Editing a minibinder against a Lachnospiraceae bS18 acetyltransferase

The target is [ribosomal protein bS18]-alanine N-acetyltransferase from Lachnospiraceae: MEIRKMEETDIDQVEKIENEIFSMPWTRKDFMDSITNSNQLYVVAVKENEVLGYCGLWNVAGEGQITNVAVKKTVRNQKIGFQMLSYLIKWGMQEKITAFTLEVRESNKPAIHLYKKLGFRAEGLRKNFYEKPKEDAVIMWKYSEDTDINYH

The starting design is a 64-residue minibinder: EIDGLTKEELIEAVREEFRKLVRFGTNSEISPFVSAMESLNSMSFEELKELYDKIVKVLEERLQ

This is the structural model for those sequences.
């Protein structure tokens, strides 16, 4: 399995996964824009020419705002998510990002556990942020200085 | 409400609403705001209010 930057040739498979997972999926144009935009970083996990998952971020003023981590249901495990996010964070720091942030459903304990392993800390709540069902979001942050303290 | 905020508090409120937009929005909904988000400290209070209202409007339309 290879973790790398998303490329145009990945987008057909990425779009298929997006349509299967999300109720308001991005279009092909959105993904094309994301790989050509200097404010976005997008990563894929690939095995034998099959895209297994993807994730990305918006870099705005040195703040990396991570979007959803998507992994195919047939290969769902936290190692793929951990590896993709590790790559994305390393790449983001090379691009001068100094802090990373995300939101996650309070009930999503496996994802919160994963983000904590990556050095994120819970720093707040957004009340009723999610719908269907209505649920609070946990706001999590990771700072680049914390990564320097805890080498793995 | 917004009119009772300091400029710094309004900047943070704009950042918070933008973070919500990034969670739910498409590239076409997010990209128009990126340049402004990189220049918040140089904006007037009135410009920040207008930006805040624009972001909230897109969020409300997206989530409806």
């Amino acid at each position: 399995m290879e973790i790398r930057k998303m490329e145009e040739t990945d987008i057909d498979q990425v779009e298929k996964i997006e349509n299967e997972i999300f109720s308001m999926p991005w279009t092909r144009k959105d993904f094309m824009d994301s790989i050509t935009n200097s404010n976005q970083l997008y990563v894929v996990a690939v095995k034998e020419n099959e895209v297994l998952g993807y994730c990305g971020l918006w870099n705005v003023a040195g703040e990396g705002q991570i979007t959803n981590v998507a992994v195919k249901k047939t290969v769902r495990n936290q190692k793929i998510g951990f590896q993709m996010l590790s790559y994305l964070i390393k790449w983001g720091m090379q691009e001068k990002i100094t802090a990373f942030t995300l939101e996650v459903r309070e009930s999503n304990k496996p994802a919160i556990h994963l983000y904590k392993k990556l050095g994120f800390r819970a720093e707040g709540l957004r009340k009723n942020f999610y719908e269907k069902p209505k649920e609070d979001a946990v706001i999590m942050w990771k700072y680049s200085e914390d990564t320097d303290i805890n080498y793995h | 409400e917004i009119d009772g905020l300091t400029k710094e508090e309004l900047i943070e409120a704009v950042r918070e609403e933008f973070r919500k937009l990034v969670r739910f929005g498409t590239n076409s909904e997010i990209s128009p705001f990126v340049s402004a988000m990189e220049s918040l400290n140089s904006m007037s209070f009135e410009e920040l209010k207008e930006l805040y209202d624009k972001i909230v409007k897109v969020l409300e339309e997206r989530l409806q």

The site spans several strands of the target and the loops and helices around them. It offers nonpolar surface at W58, V60 and A61, an aromatic pair at F129 and Y130, and charges at E63, E103 and R126. The binder's first helix lies against the strands and the aromatic pair, its second runs past target D30, N39 and W58, and its third reaches target M24.

All structures, contacts and outcomes here are computed, and none has been measured in a laboratory. Each candidate is made from, and compared with, the best design so far, called the parent.

1. F18M replaces a phenylalanine in the binder's first helix that rests against target V60 and Q65. With this edit, the binder is expected to bind more tightly. M18 keeps only the V60 contact, while binder R19 moves away from the like charge of target R126. A flexible nonpolar chain may fit beside V60 more easily than a rigid ring. F18M is carried forward.

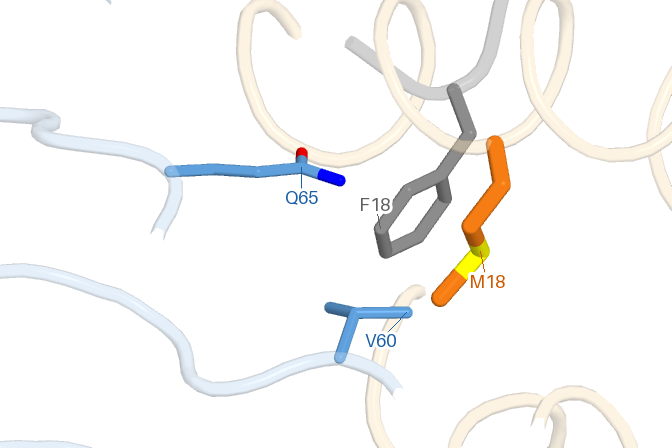
F18M is shown with the old side chain in gray, the new one in orange, and target V60 and Q65 in blue. The close-ups each come from a single predicted structure, whose polar contacts are dashed; a bond that most other predictions lack is treated as absent in the text.

2. R23K and S31Q come together. In the first helix, R23 forms a salt bridge with target E103, hydrogen bonds to the backbone of I66 and T67, and touches T67 and F129; in the second, S31 only grazes target N37 and W58. Carrying both edits, the modelled complex appears more stable than the parent's. K23 hydrogen bonds to the backbone of target E103 and lies against F129 and Y130, while Q31 hydrogen bonds to target N37 and meets W58. Glutamine plausibly spans a gap that serine cannot, but either edit could supply the gain. Both are kept.

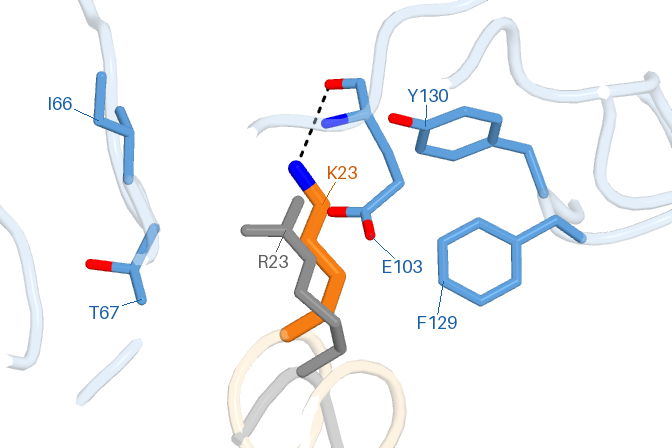
R23K is shown with target I66, T67, E103, F129 and Y130.

3. K23N shortens the lysine beside target E103, F129 and Y130, and N27Y replaces a second-helix asparagine that hydrogen bonds to target D30, Q40 and W58. The predicted outcome is a loss of affinity. N23 hydrogen bonds to target E103 and touches F129 but misses Y130. Y27 still touches target D33 and W58, trading the old hydrogen bonds for one to N37. Shorter reach at 23 or extra bulk at 27 could be responsible, and the parent stays.

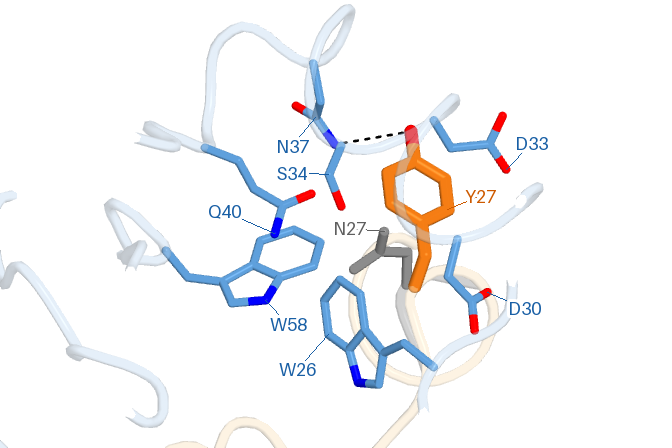
N27Y is shown with target W26, D30, D33, S34, N37, Q40 and W58.

4. E16Q removes the charge from a first-helix glutamate that forms a salt bridge with target R126. The sequence containing it is predicted to bind the target more tightly. Q16 makes a backbone hydrogen bond with R126, binder E17 takes over the salt bridge, and binder F24 gains contact with target Y130. The neighboring glutamate may be the better-placed partner for the arginine. This candidate becomes the parent.

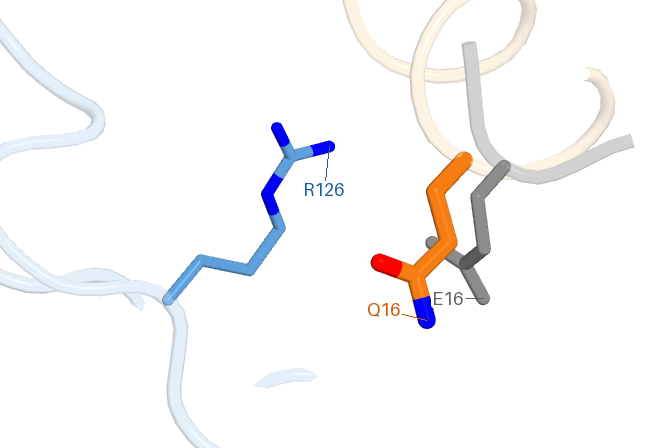
E16Q is shown with target R126.

5. E17A and K20N alter the first helix, where E17 pairs with target R126 and K20 lies on target F129, close to the positive charge of R126. With these edits, the binder is expected to bind less tightly. A17 has no lasting contact, N20 only brushes F129, and binder Q16 and K23 lose their hydrogen bonds. Any relief from charge repulsion seems outweighed by the lost salt bridge and packing, though the two edits cannot be separated. Neither is kept.

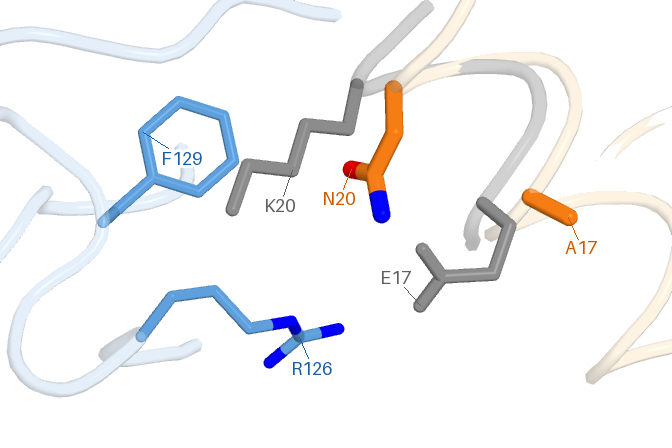
K20N and E17A are shown with target R126 and F129.

6. F24I changes the first-helix ring that sits against target F129 and Y130, and E38L changes a second-helix residue touching target A61. Carrying the pair, the modelled complex appears far less stable than the parent's. L38 still meets A61, but I24 reaches only F129, and binder Q16 and E17 lose their bonds to target R126. A branched aliphatic chain may be a poor substitute for a flat ring here, although E38L could share the blame. The parent stays.

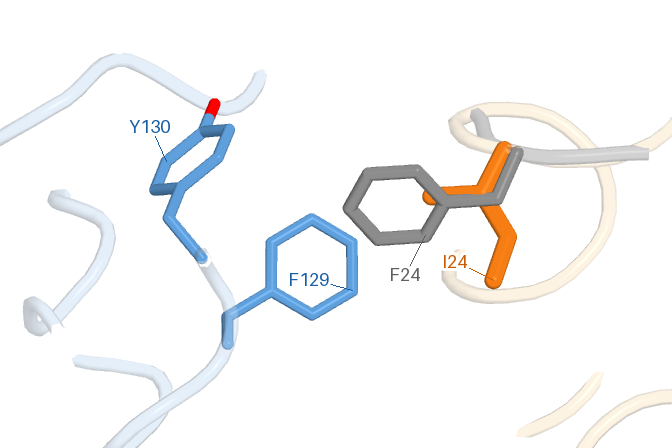
F24I is shown with target F129 and Y130.

7. F24L puts leucine in place of the ring against target F129 and Y130, while I30Y enlarges a second-helix residue resting on target W58. The predicted outcome is a large loss of affinity. The binder cannot be placed on the target with any certainty, so there are no new contacts to explain the result or single out an edit. Both are dropped.

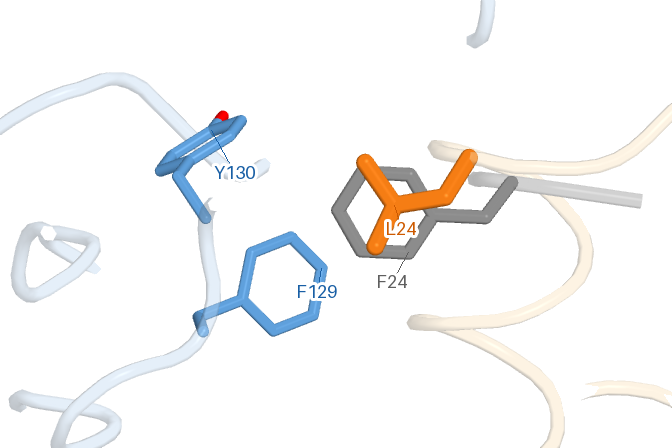
F24L is shown with target F129 and Y130.

8. K23L replaces the lysine that hydrogen bonds to the backbone of target E103 and lies along F129 and Y130. The sequence containing it is predicted to bind much more loosely. L23 touches E103 and F129 without a hydrogen bond, and neither it nor binder F24 reaches Y130. This spot probably suits a long chain with a positive, hydrogen-donating tip, since leucine offers the nearby acid no partner. K23 stays.

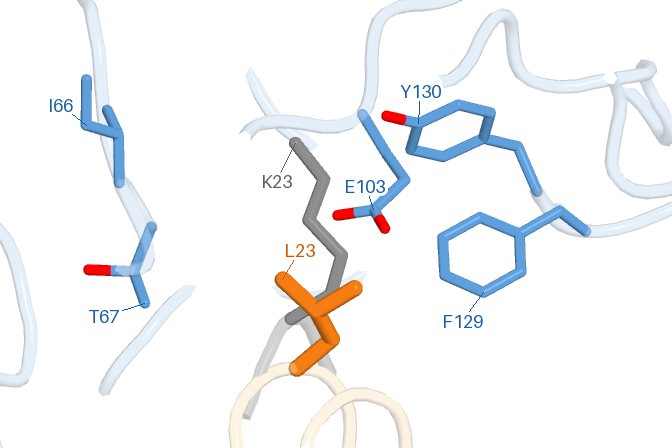
K23L is shown with target I66, T67, E103, F129 and Y130.

9. L59I exchanges a third-helix leucine that has no persistent contact with the target. With this edit, the binder is expected to bind about as tightly as the parent. I59 also stays clear of the target, so the interface presumably feels little of this conservative swap. It is not carried forward.

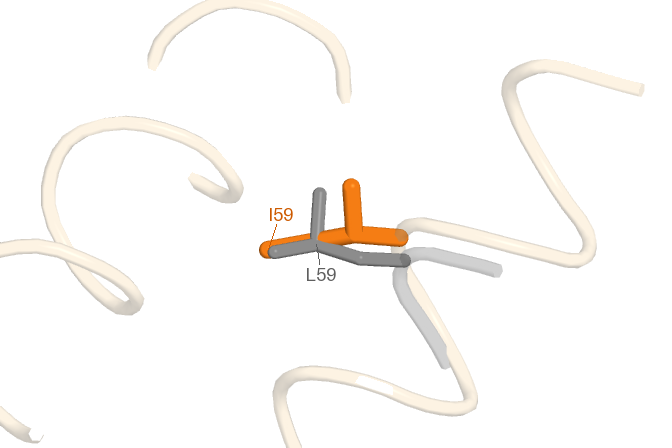
L59I is shown, with no target residue near enough to draw.

10. F24E puts an acid in place of the ring that meets target F129 and Y130. Carrying it, the modelled complex appears far less stable than the parent's. E24 hardly reaches F129, binder K23 loses Y130, and the bonds from binder Q16 and E17 to target R126 disappear. A carboxylate is costly to remove from water and likely a poor match for this aromatic surface. The parent is unchanged.

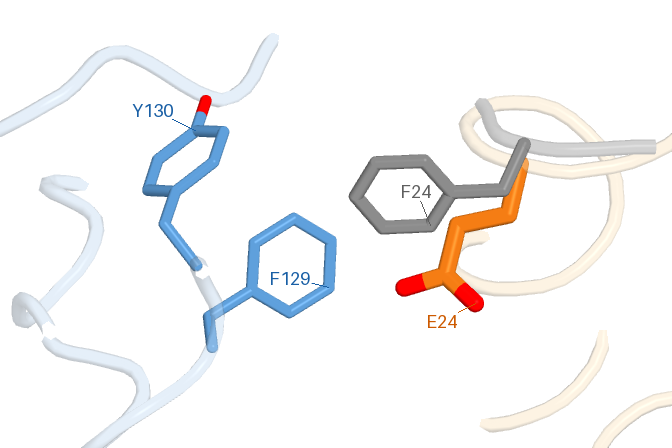
F24E is shown with target F129 and Y130.

11. I30E introduces a charge where the binder's isoleucine leans on target W58. A large loss of affinity is predicted. No reliable arrangement of the complex emerges, so the explanation rests on chemistry alone: glutamate probably cannot replace a nonpolar side chain against the tryptophan ring. I30 stays.

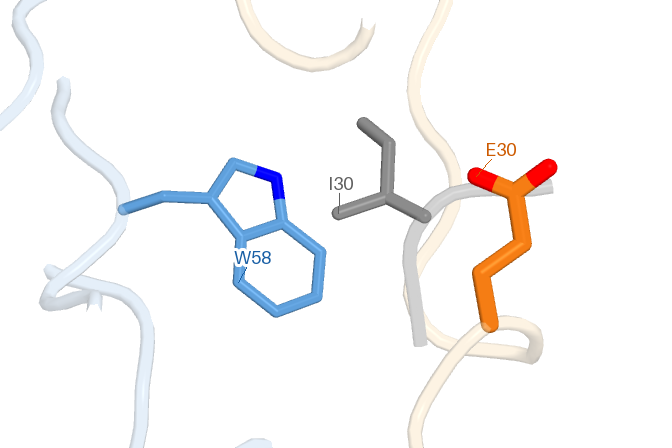
I30E is shown with target W58, the variant laid onto the earlier design's pose.

12. F24P places proline at the end of the first helix, where phenylalanine contacts target F129 and Y130. The sequence containing it is predicted to bind much more loosely. P24 makes no sustained contact, and binder K20 loses F129, although binder K23 gains a salt bridge with target E103. Losing the aromatic packing is the likely cost, and proline, lacking a backbone NH, may also distort the helix end. The edit is dropped.

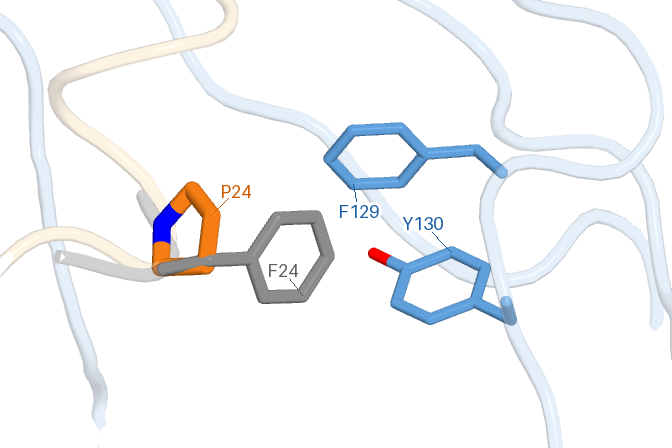
F24P is shown with target F129 and Y130.

13. N27Q lengthens the asparagine that hydrogen bonds to target D30, Q40 and W58 and touches W26 and D33. With this edit, the binder is expected to bind roughly as tightly as before. Q27 lies against target D33 and W58 without those hydrogen bonds, while binder Q31 gains one to target N39. The asparagine's network thus seems replaceable, perhaps because such bonds largely substitute for bonds to water. The parent stays.

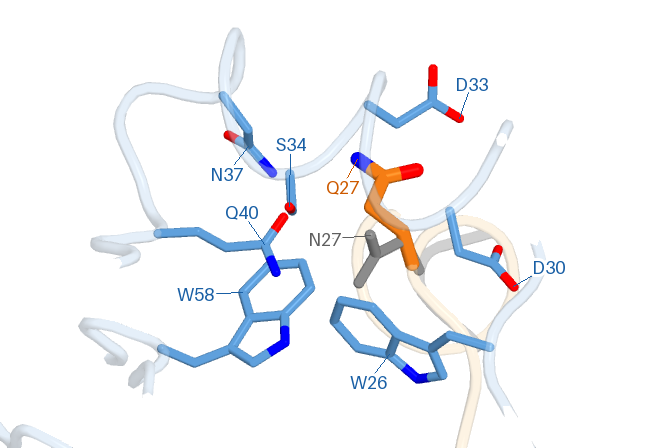
N27Q is shown with target W26, D30, D33, S34, N37, Q40 and W58.

14. M18K swaps the methionine on target V60 for a charged chain of similar length. Carrying it, the modelled complex appears less stable than the parent's. K18 leaves V60 and hydrogen bonds to target Q65. The salt bridge to target E63 passes from binder R19 to R15, and binder E17 loses its bridge to target R126. The new polar contacts apparently do not repay the lost packing and pairing, so M18 stays.

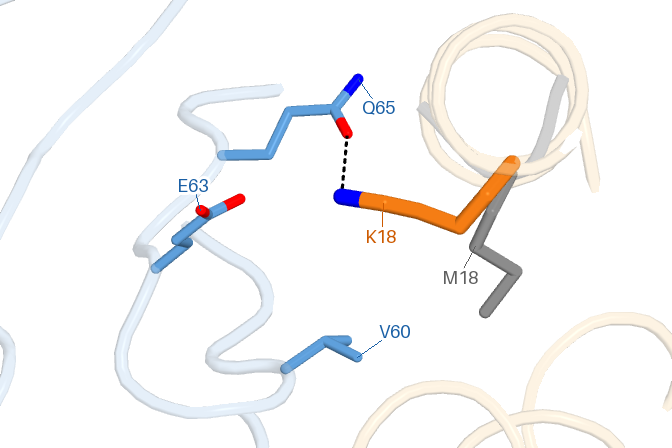
M18K is shown with target V60, E63 and Q65.

15. I30V trims one carbon from the side chain against target W58. The prediction is essentially no change in affinity. V30 keeps the contact, suggesting that a slightly smaller nonpolar residue is enough. Binder N27 loses its hydrogen bonds to target D30 and W58, again at little apparent cost. With no gain, the edit is not kept.

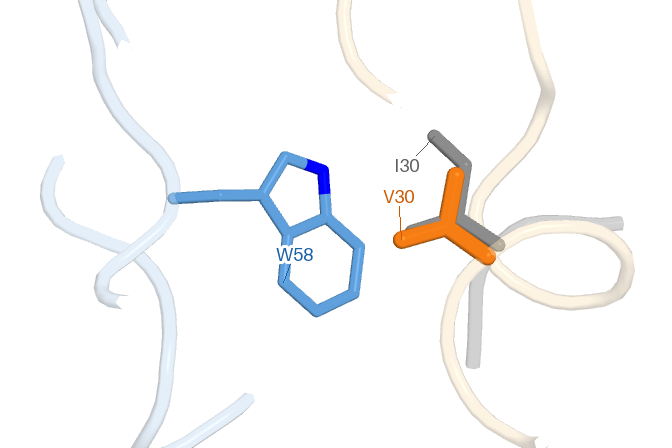
I30V is shown with target W58.

16. F24Q substitutes a neutral amide for the ring beside target F129 and Y130. The sequence containing it is predicted to bind more loosely. Q24 holds on to F129, but neither it nor binder K23 touches Y130. The penalty is milder than with glutamate, perhaps because an uncharged chain can still lie against F129. F24 stays.

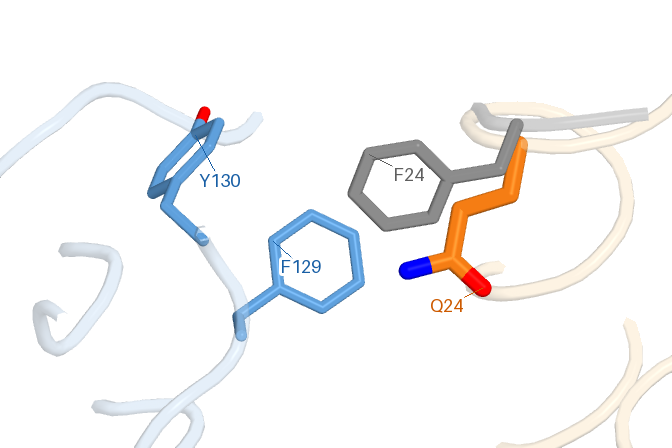
F24Q is shown with target F129 and Y130.

17. F24V shrinks the residue against target F129 and Y130, and I30L moves the branch point of the one on target W58. With both edits, the binder is expected to bind far less tightly. L30 retains W58, whereas V24 has no stable contact and binder M18 loses target V60. The short valine is the likelier cause, given the single edits at 24, but this pair does not isolate it. Neither edit is kept.

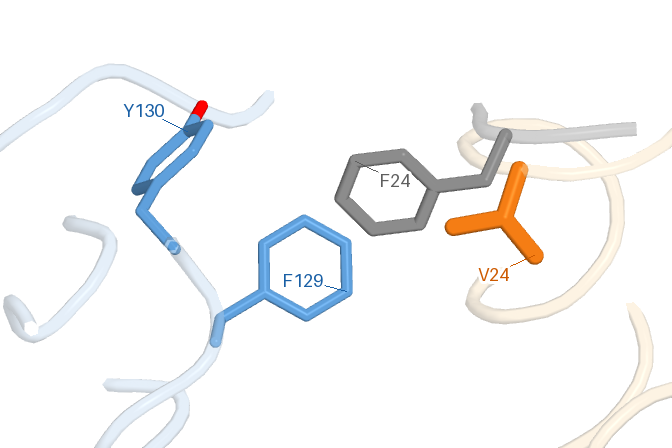
F24V is shown with target F129 and Y130.

18. K20Y replaces the lysine that rests on target F129 near the like charge of R126. Carrying it, the modelled complex appears far less stable than the parent's. Y20 lies against both residues, but binder Q16 and E17 lose their bonds to R126 and binder F24 loses target Y130. The bulky ring may disturb its neighbors' fit, costing more than removing the repulsion saves. K20 stays.

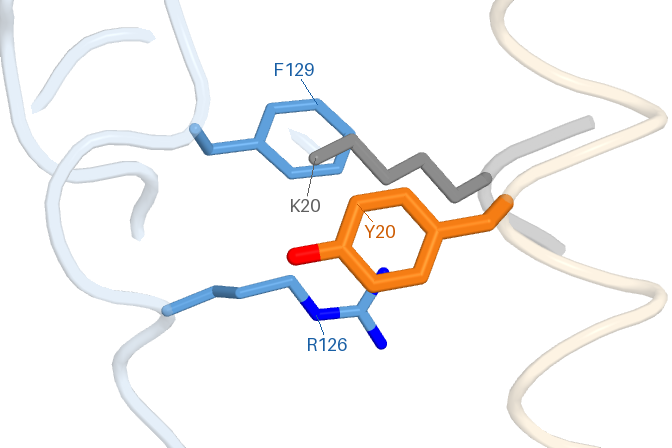
K20Y is shown with target R126 and F129.

19. R19S shortens a first-helix arginine that forms a salt bridge with target E63 and lies against Q65 and W141. The predicted outcome is a loss of affinity. S19 hydrogen bonds to target E103 but makes none of the old contacts. Serine probably lacks both the reach and the charge this position uses, and the edit is dropped.

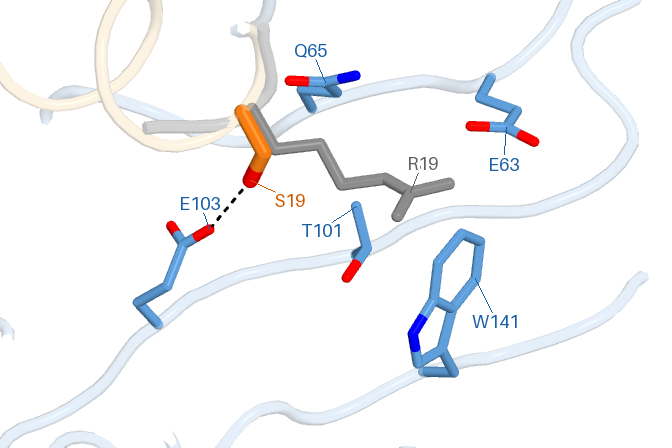
R19S is shown with target E63, Q65, T101, E103 and W141.

The best design overall is candidate 4, which carries E16Q, F18M, R23K and S31Q and has a confidently modelled interface. It is predicted to bind far more tightly than the starting design.

Its sequence is: EIDGLTKEELIEAVRQEMRKLVKFGTNSEIQPFVSAMESLNSMSFEELKELYDKIVKVLEERLQ

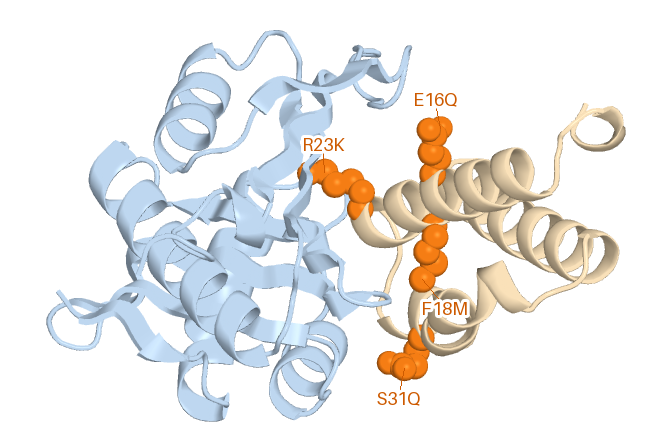
The whole final complex is shown with the target in pale blue, the binder in pale orange, and the side chains that differ from the start as orange spheres.

The predictions favor a binder whose first helix fits closely against target F129 and Y130. That means phenylalanine at binder position 24, where every candidate with a replacement fares worse, and a long, positive side chain at 23, with lysine reaching the backbone of target E103. On the same helix, they favor flexible, nonpolar M18 against target V60, R19 paired with target E63, and neutral Q16 beside an E17 that pairs with target R126.

On the second helix, they favor isoleucine or valine at 30 against target W58. Q31, reaching target N37 and W58, is favored together with K23, though its own share is unknown. Binder position 27 tolerates glutamine, and position 59, away from the interface, tolerates isoleucine.

The predictions argue against charges at the binder's nonpolar contacts (lysine at 18, glutamate at 24 or 30), and against proline or glutamine at 24, leucine at 23 and serine at 19. They also disfavor tyrosine at 20, even though it removes a like charge from beside target R126.